Side-chain replacements in a minibinder against a Bacteroidota HMA domain-containing protein

The starting design was a 70-residue minibinder whose three helices lay against a helical region of the target, an HMA domain-containing protein from Bacteroidota.

Target sequence: MKTENILVANLKCSGCANTITNKVGELKGIHSVVVDPEKDMVTVNYEESLSRDIITAKLLSLGYPEATAENGLLTQLKSYASCMIGRMAK

Starting design: SEAARRAEADRLLREIQPMVDAIVANASRKDLIELARVMRRVIRLEKSQRTKRKLRRMLRKVERKIRAMQ

Computed backbone of the complex, before any changes:
Amino acid sequence: MKTENILVANLKCSGCANTITNKVGELKGIHSVVVDPEKDMVTVNYEESLSRDIITAKLLSLGYPEATAENGLLTQLKSYASCMIGRMAK
Amino acid sequence: SEAARRAEADRLLREIQPMVDAIVANASRKDLIELARVMRRVIRLEKSQRTKRKLRRMLRKVERKIRAMQ
């Protein structure tokens, strides 16, 4: 079991946590996902058969690149859309 | 390269389109107004006229829905 703290960009709206928790939690091998918007952090506990790269690729696909990665205007719009979709999933 | 950046933008726009469509279909009026505001800002800052045109088409869908919900 591994724990990873991942700093991400675009973690701003109330629906972001729902989207991230649901979509990252769907990956086989994920045991928990905790989102801390105040720290721009996603914390995952996962089985060693899953990799950090798969987790970060999933976050990127949702619009949440790692803090050091490219973060263009379209990626930022995608993150906002992900957040809104997450608010609707309640 | 310019070709790679264009391909990446097109890929992102293809991914964003169904998300916007889902939001238009299901979101509150308040959330649609927020989305429109964000999209207008992105359009203003975007340098590519091609990307601006595609985003404006999406924005028109959002704006039409807002008007229909009054």
């Amino acid at each position: 079991m591994k724990t990873e703290n991942i700093l991400v960009a675009n973690l701003k709206c109330s629906g972001c946590a729902n989207t991230i928790t649901n979509k990252v939690g769907e990956l086989k091998g994920i045991h928990s996902v905790v989102v801390d918007p105040e720290k721009d952090m996603v914390t995952v506990n996962y089985e060693e058969s899953l990799s950090r790269d798969i987790i970060t690729a999933k976050l990127l696909s949702l619009g949440y690149p790692e803090a050091t990665a490219e973060n263009g205007l379209l990626t930022q719009l995608k993150s906002y859309a992900s957040c809104m979709i997450g608010r609707m999933a309640k | 390269s310019e070709a790679a950046r264009r391909a990446e933008a097109d890929r992102l726009l293809r991914e964003i389109q169904p998300m916007v469509d889902a939001i238009v279909a299901n979101a509150s009026r308040k959330d649609l107004i927020e989305l429109a505001r964000v999209m207008r800002r992105v359009i203003r800052l975007e340098k590519s006229q091609r990307t601006k045109r595609k985003l404006r088409r999406m924005l028109r869908k959002v704006e039409r829905k807002i008007r229909a919900m009054q």

Binder helix 1 ran along the site, with Leu12, Leu13 and Ile16 on target Leu74, Glu15 salt-bridged to target Lys78, and Met19 and Ile23 over target Ala81 and Ile85. Helix 2 covered target Leu73, Tyr80 and Met84, and its Asp31 and Glu34 paired with target Arg87. Helix 3 met target Leu74 through Thr51 and Leu55. All structures and binding changes here came from model predictions, not from measurement. Each step replaced binder residues in the running best, initially the starting design.

Step 1. The variant with proline in place of Ala9 and tyrosine in place of Ala22 was expected to bind about as well as the running best, and was not kept. Both positions lay in helix 1. Proline, like alanine, only grazed target Leu74. The larger Tyr22 reached target Ile85 and Met88, but binder Asn26 lost its contact with Met88, so one contact may simply have been traded for another.

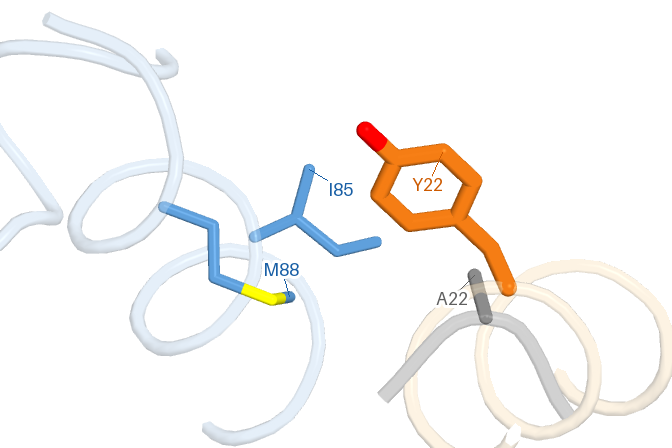
Tyrosine in place of Ala22 near target Ile85 and Met88, with the old side chain gray, the new one orange and target residues blue. Here and below, any dashes link polar atoms that lie close in one sampled model; the text goes by what most predictions agree on, which may be fewer bonds.

Step 2. The variant with lysine in place of Leu12 and leucine in place of Ala27 showed reduced predicted binding and was discarded. Lys12 still lay against target Leu74 and added Thr75, while Leu27, in a loop, settled on target Met84 and Met88. These added contacts did not explain the decline.

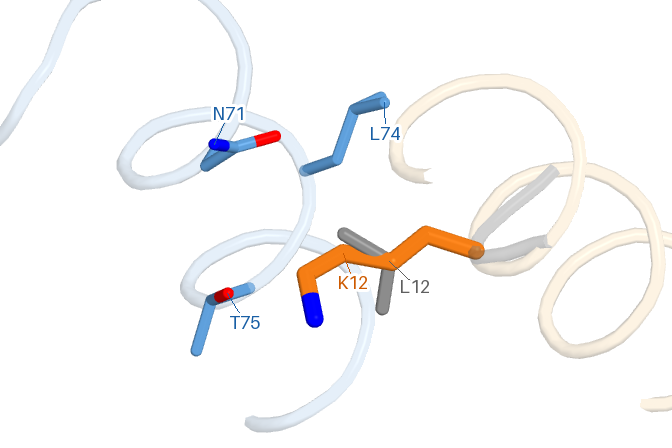
Lysine in place of Leu12 near target Asn71, Leu74 and Thr75, with the old binder overlaid on the new pose.

Step 3. Model output for leucine in place of Glu15, valine in place of Glu34 and arginine in place of Glu46 indicated impaired binding, and the running best stood. Leu15 and Val34 still touched target Lys78 and Tyr80, respectively, but these nonpolar side chains gave up the salt bridges to target Lys78 and Arg87 and the hydrogen bond to Tyr80. A new salt bridge from loop residue Arg46 to target Glu70 apparently did not compensate.

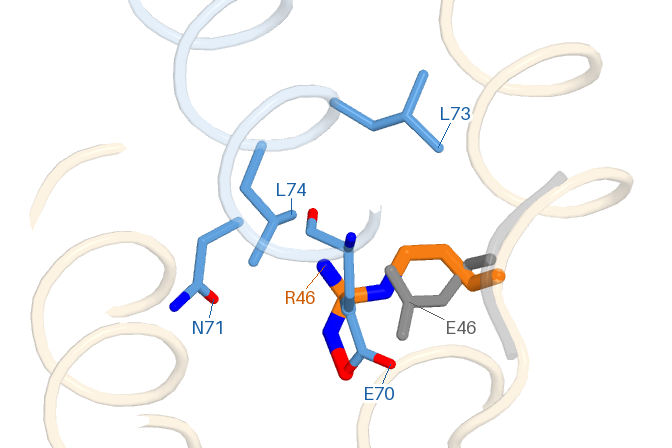
Arginine in place of Glu46 near target Glu70, Asn71, Leu73 and Leu74, with the old binder overlaid on the new pose.

Step 4. Modeling suggested that, with leucine in place of Ile16 and arginine in place of Leu45, the binder gained a great deal of affinity, and this variant became the running best. In helix 1, Leu16 kept target Leu77 and Lys78 but left Leu74. In helix 2, Arg45 lay on target Leu73 as leucine had, and Val42 newly reached target Leu77. Moving the side-chain branch at position 16 may have let the helices settle around Leu77, although neither replacement was tested alone.

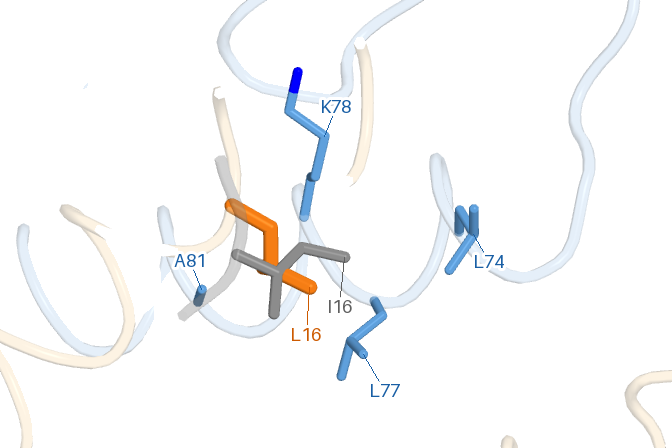
Leucine in place of Ile16 near target Leu74, Leu77, Lys78 and Ala81.

Step 5. The variant with tyrosine in place of Leu13 and leucine in place of Met19 was expected to bind less tightly than the running best, and was set aside. Tyr13 made only glancing contact with target Leu74, and Leu19 retained target Lys78, Ala81 and Ile85 but lost Ser82. The longer, unbranched methionine may have followed this surface better.

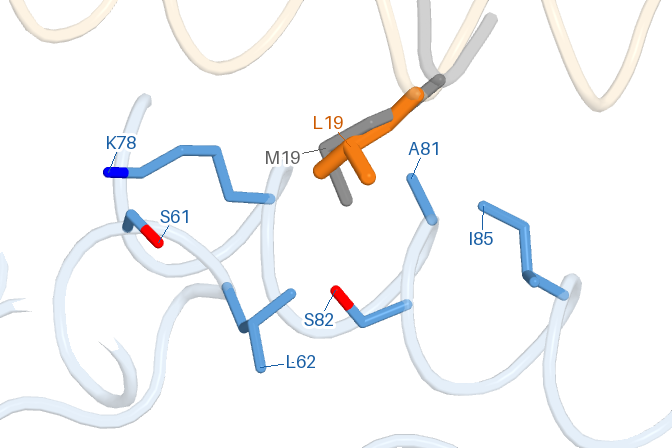
Leucine in place of Met19, with target residues including Lys78, Ala81, Ser82 and Ile85.

Step 6. The variant with arginine in place of Asp31, isoleucine in place of Leu35 and alanine in place of Val38 showed reduced binding in the model and was dropped. These helix 2 positions kept their contacts on target Tyr80 and Met84. However, Arg31 put a positive charge beside target Arg87, where aspartate had formed a salt bridge. Repulsion was a plausible cause, as was thinner coverage of Tyr80 by the small Ala38.

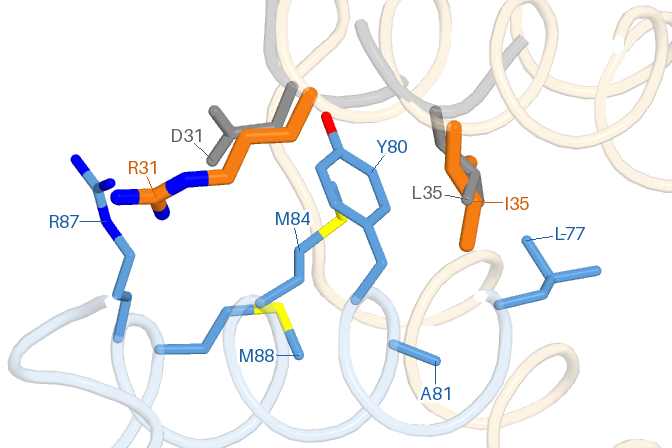
Isoleucine in place of Leu35 and arginine in place of Asp31, with target residues including Tyr80, Met84 and Arg87.

Step 7. Model output for isoleucine in place of Glu15 and glutamate in place of Met39 indicated severely impaired binding, and neither replacement was kept. The binder could not be placed reliably, so the new contacts were unknown. Glu15 had paired with target Lys78, and Met39, in helix 2, had rested on target Leu77. Removing a salt bridge while bringing a charge to a hydrophobic contact may have undone the interface.

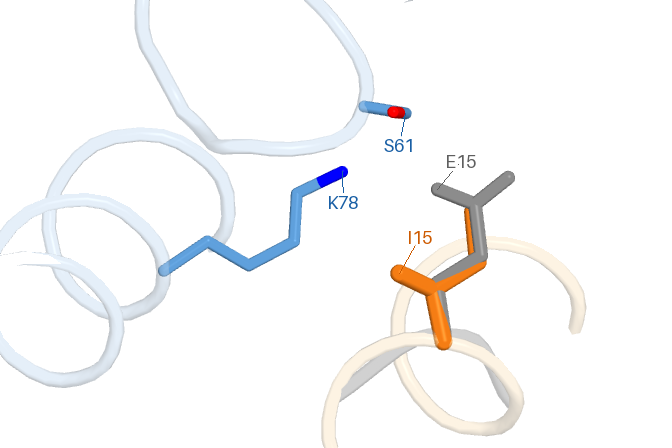
Isoleucine in place of Glu15, shown with target Ser61 and Lys78.

Step 8. Modeling suggested that, with methionine in place of Leu16, lysine in place of Thr51 and asparagine in place of Leu55, the binder lost much of its affinity, so the running best stood. The binder shifted on the target, and Met16 met target Leu77, Tyr80 and Met84. Neither Lys51 nor Asn55 held a stable contact, whereas their predecessors had both touched target Leu74. Loss of this helix 3 support may have contributed to the shift.

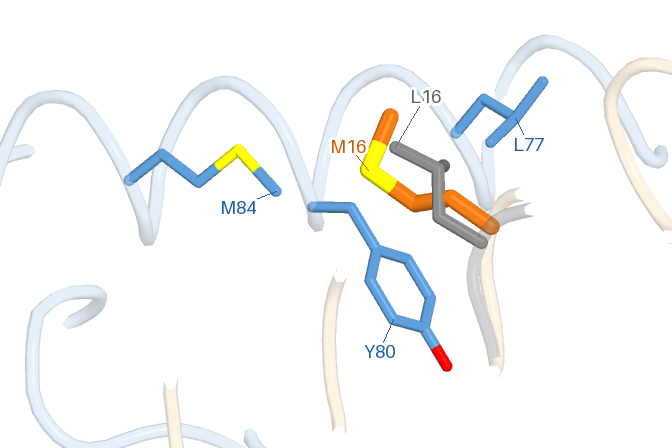
Methionine in place of Leu16 near target Leu77, Tyr80 and Met84, with the old binder overlaid on the new pose.

Step 9. The variant with tryptophan in place of Arg11, isoleucine in place of Leu13 and glutamate in place of Thr51 was expected to bind less tightly than the running best, and was discarded. Trp11 removed a positive charge near target Lys78 and reached target Leu60 and Ser61, while Ile13 stayed on target Leu74. However, Glu51 lost Leu74, and binder Glu15 lost its salt bridge to Lys78. These losses presumably outweighed the added aromatic contact.

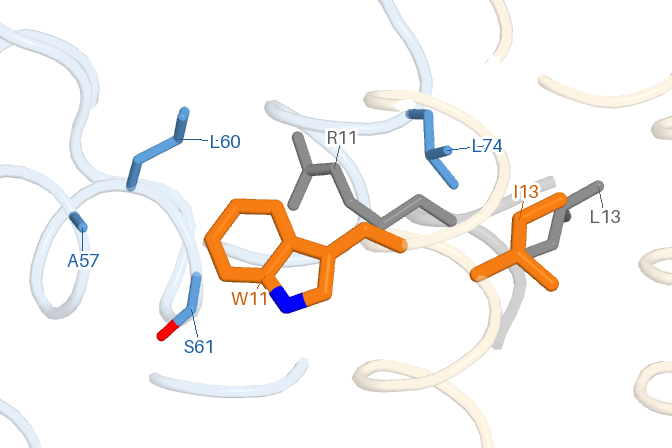
Tryptophan in place of Arg11 and isoleucine in place of Leu13, with target Ala57, Leu60, Ser61 and Leu74.

Step 10. The variant with arginine in place of Leu13 and leucine in place of Asp31 showed essentially unchanged predicted binding and was not adopted. Arg13 let go of target Leu74, which binder Glu8 now touched. Leu31 gave up the salt bridge to target Arg87 but lay across target Met84 and Met88. That salt bridge thus appeared dispensable, at least when nonpolar contact took its place.

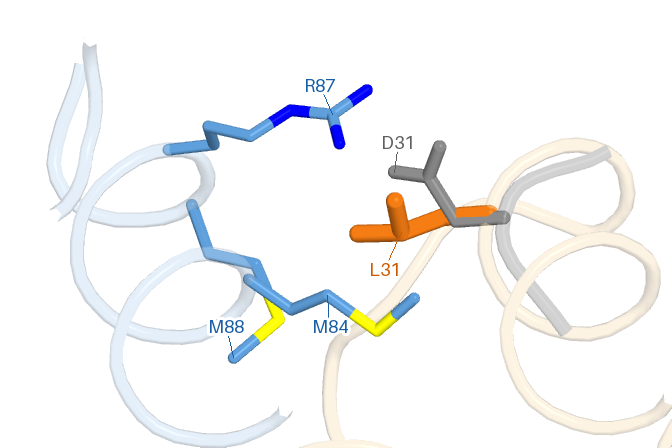
Leucine in place of Asp31 near target Met84, Arg87 and Met88.

Step 11. Model output for serine in place of Glu15 and methionine in place of Val38 pointed to impaired binding, and the variant was dropped. Ser15 offered target Lys78 a hydrogen bond instead of a salt bridge and no longer reached target Ser61. Met38 touched target Leu77 as well as Tyr80, but binder Met19 and Thr51 lost target Lys78 and Leu74, respectively. Serine may have been too short, or methionine bulky enough to disturb the fit elsewhere.

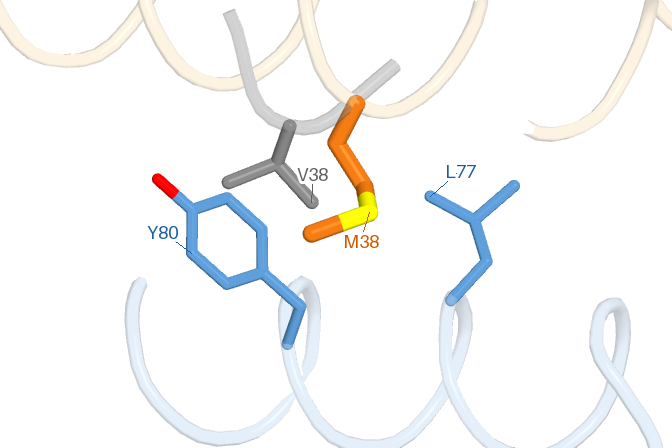
Methionine in place of Val38 near target Leu77 and Tyr80.

Step 12. Modeling suggested that, with methionine in place of Leu12 and valine in place of Asp31, the binder gained affinity, and both replacements were carried forward. Met12 kept target Leu74 but not Lys78, and Val31 kept target Met84 without the bridge to Arg87. Binder Arg11 also no longer sat near the like charge of target Lys78. No new contact accounted for the gain, though reduced repulsion or a nonpolar neighbor for Met84 may have helped.

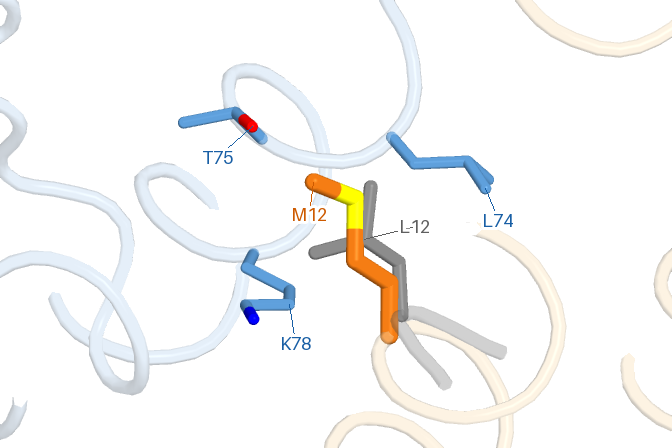
Methionine in place of Leu12 near target Leu74, Thr75 and Lys78.

Step 13. The variant with methionine in place of Leu13, tyrosine in place of Ile23 and phenylalanine in place of Leu35 was expected to bind far less tightly than the running best, and was rejected. No dependable arrangement of the complex emerged. Leu13 had touched target Leu74, Ile23 had fitted against target Ala81, Met84 and Ile85, and Leu35 had also met Met84. Two aromatic rings may have overfilled the space around that methionine.

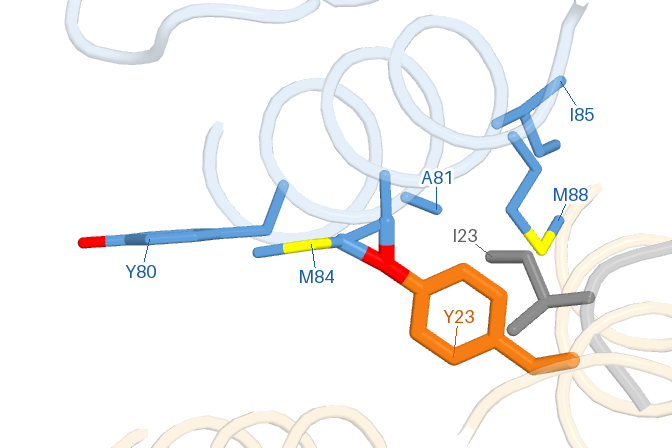
Tyrosine in place of Ile23, shown with target Tyr80, Ala81, Met84, Ile85 and Met88.

Step 14. The variant with asparagine in place of Arg5, glutamate in place of Met12 and glutamine in place of Glu15 showed improved predicted binding and became the running best. Position 5, early in helix 1, made no lasting contact before or after. Glu12 stayed on target Leu74, hydrogen-bonded to the backbone and side chain of target Thr75, and formed a salt bridge with target Lys78. Gln15 kept target Ser61 and hydrogen-bonded to Lys78. The salt bridge had thus moved one helical turn, into a richer polar network that probably underlay the gain.

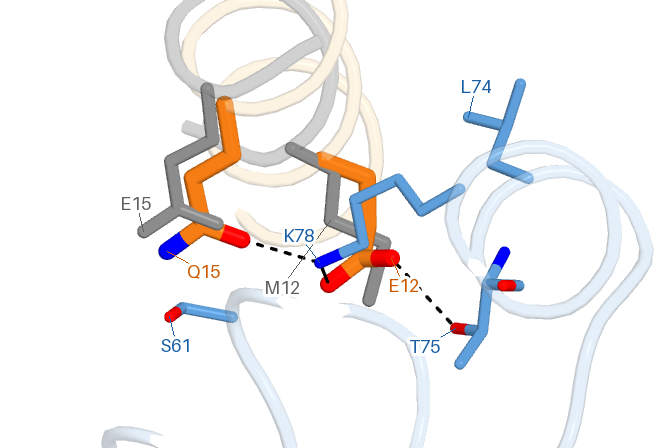
Glutamate in place of Met12 and glutamine in place of Glu15, with target Ser61, Leu74, Thr75 and Lys78.

Step 15. Model output for asparagine in place of Gln15, aspartate in place of Glu34 and isoleucine in place of Leu35 indicated impaired binding, and none was retained. Asn15 lost the hydrogen bond to target Lys78, and Asp34 lost target Met84 and the salt bridge to Arg87. Ile35 moved from Met84 to target Tyr80 and Ala81. Both polar replacements preserved the functional group but were one methylene shorter, which suggested that reach mattered.

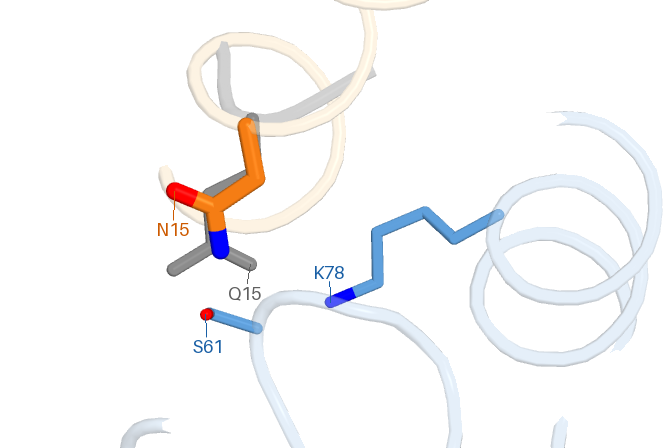
Asparagine in place of Gln15 near target Ser61 and Lys78.

Step 16. Modeling suggested that, with glutamate in place of Gln15 and tyrosine in place of Glu46, the binder retained about the same affinity, so the running best was unchanged. Glu15 restored its salt bridge to target Lys78, and Tyr46 lay on target Leu73 and Leu74, where glutamate had only brushed Leu73. With binder Glu12 already serving Lys78, a second acid may have added little, and the extra loop contact brought no evident benefit.

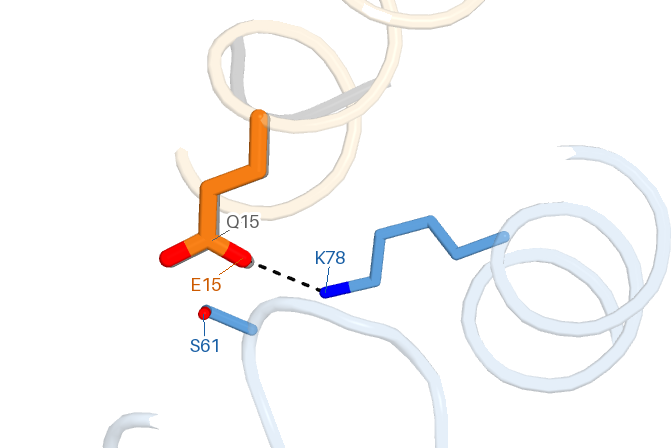
Glutamate in place of Gln15 near target Ser61 and Lys78.

Step 17. The variant with alanine in place of Ile23, histidine in place of Asn26 and serine in place of Glu34 was expected to bind far less tightly than the running best, and was discarded. His26 preserved the contact with target Met88. Ala23, however, lost target Ala81 and Ile85 and scarcely reached Met84, while Ser34 lost both Met84 and the bridge to target Arg87. Shrinking both side chains probably left this end of the site poorly held.

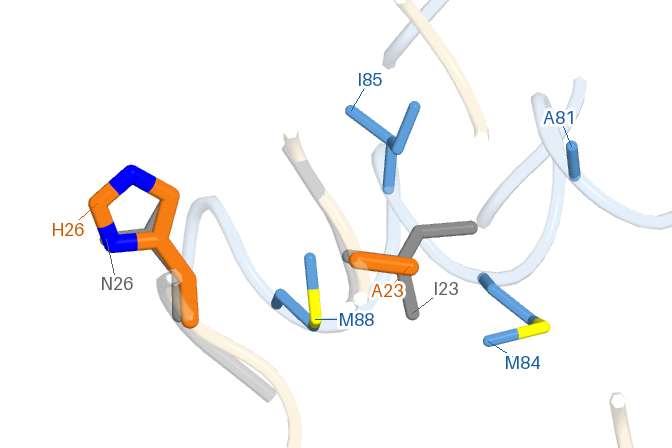
Alanine in place of Ile23 and histidine in place of Asn26, with target Ala81, Met84, Ile85 and Met88.

The best design overall came from step 14. It differed from the start in carrying Asn5, Glu12, Gln15, Leu16, Val31 and Arg45, and was predicted to bind far better, with a confidently modeled interface.

Final design: SEAANRAEADRELRQLQPMVDAIVANASRKVLIELARVMRRVIRREKSQRTKRKLRRMLRKVERKIRAMQ

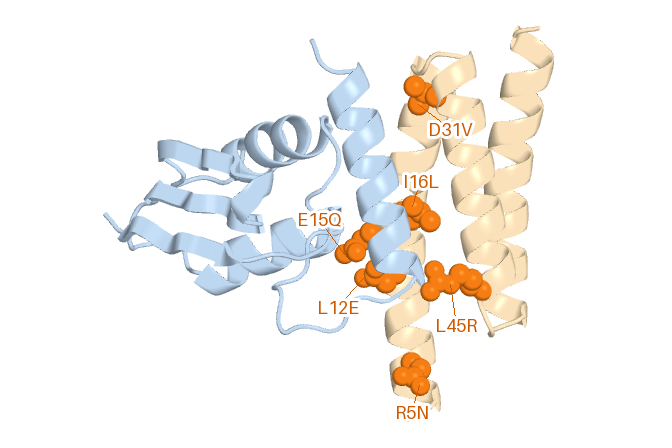
The final complex, with the target pale blue, the binder pale orange and the side chains that differ from the start as orange spheres.

Overall, the predictions favored an aliphatic binder surface along the target's helical face, flanked by polar side chains long enough to reach its basic residues. Because replacements came in groups, preferences at single positions remained inferences. The favored core placed binder Leu16, Met39 and Val42 on target Leu77; Met19 and Ile23 on target Ala81 and Ile85; Val31 and Leu35 on target Met84; Val38 on target Tyr80; and Thr51 and Leu55 on target Leu74, with Arg45 on target Leu73. On the flanks, the predictions favored glutamate at binder position 12 for target Thr75 and Lys78, glutamine or glutamate at 15 for Lys78, and glutamate at 34 for target Arg87. They disfavored variants with aromatic rings at binder positions 23 and 35, alanine at 23, short or nonpolar side chains at 15 and 34, a positive charge at 31, or charged residues at 39 and 51. Extra contacts from positions 11, 22, 27 and 46 came with no predicted gain.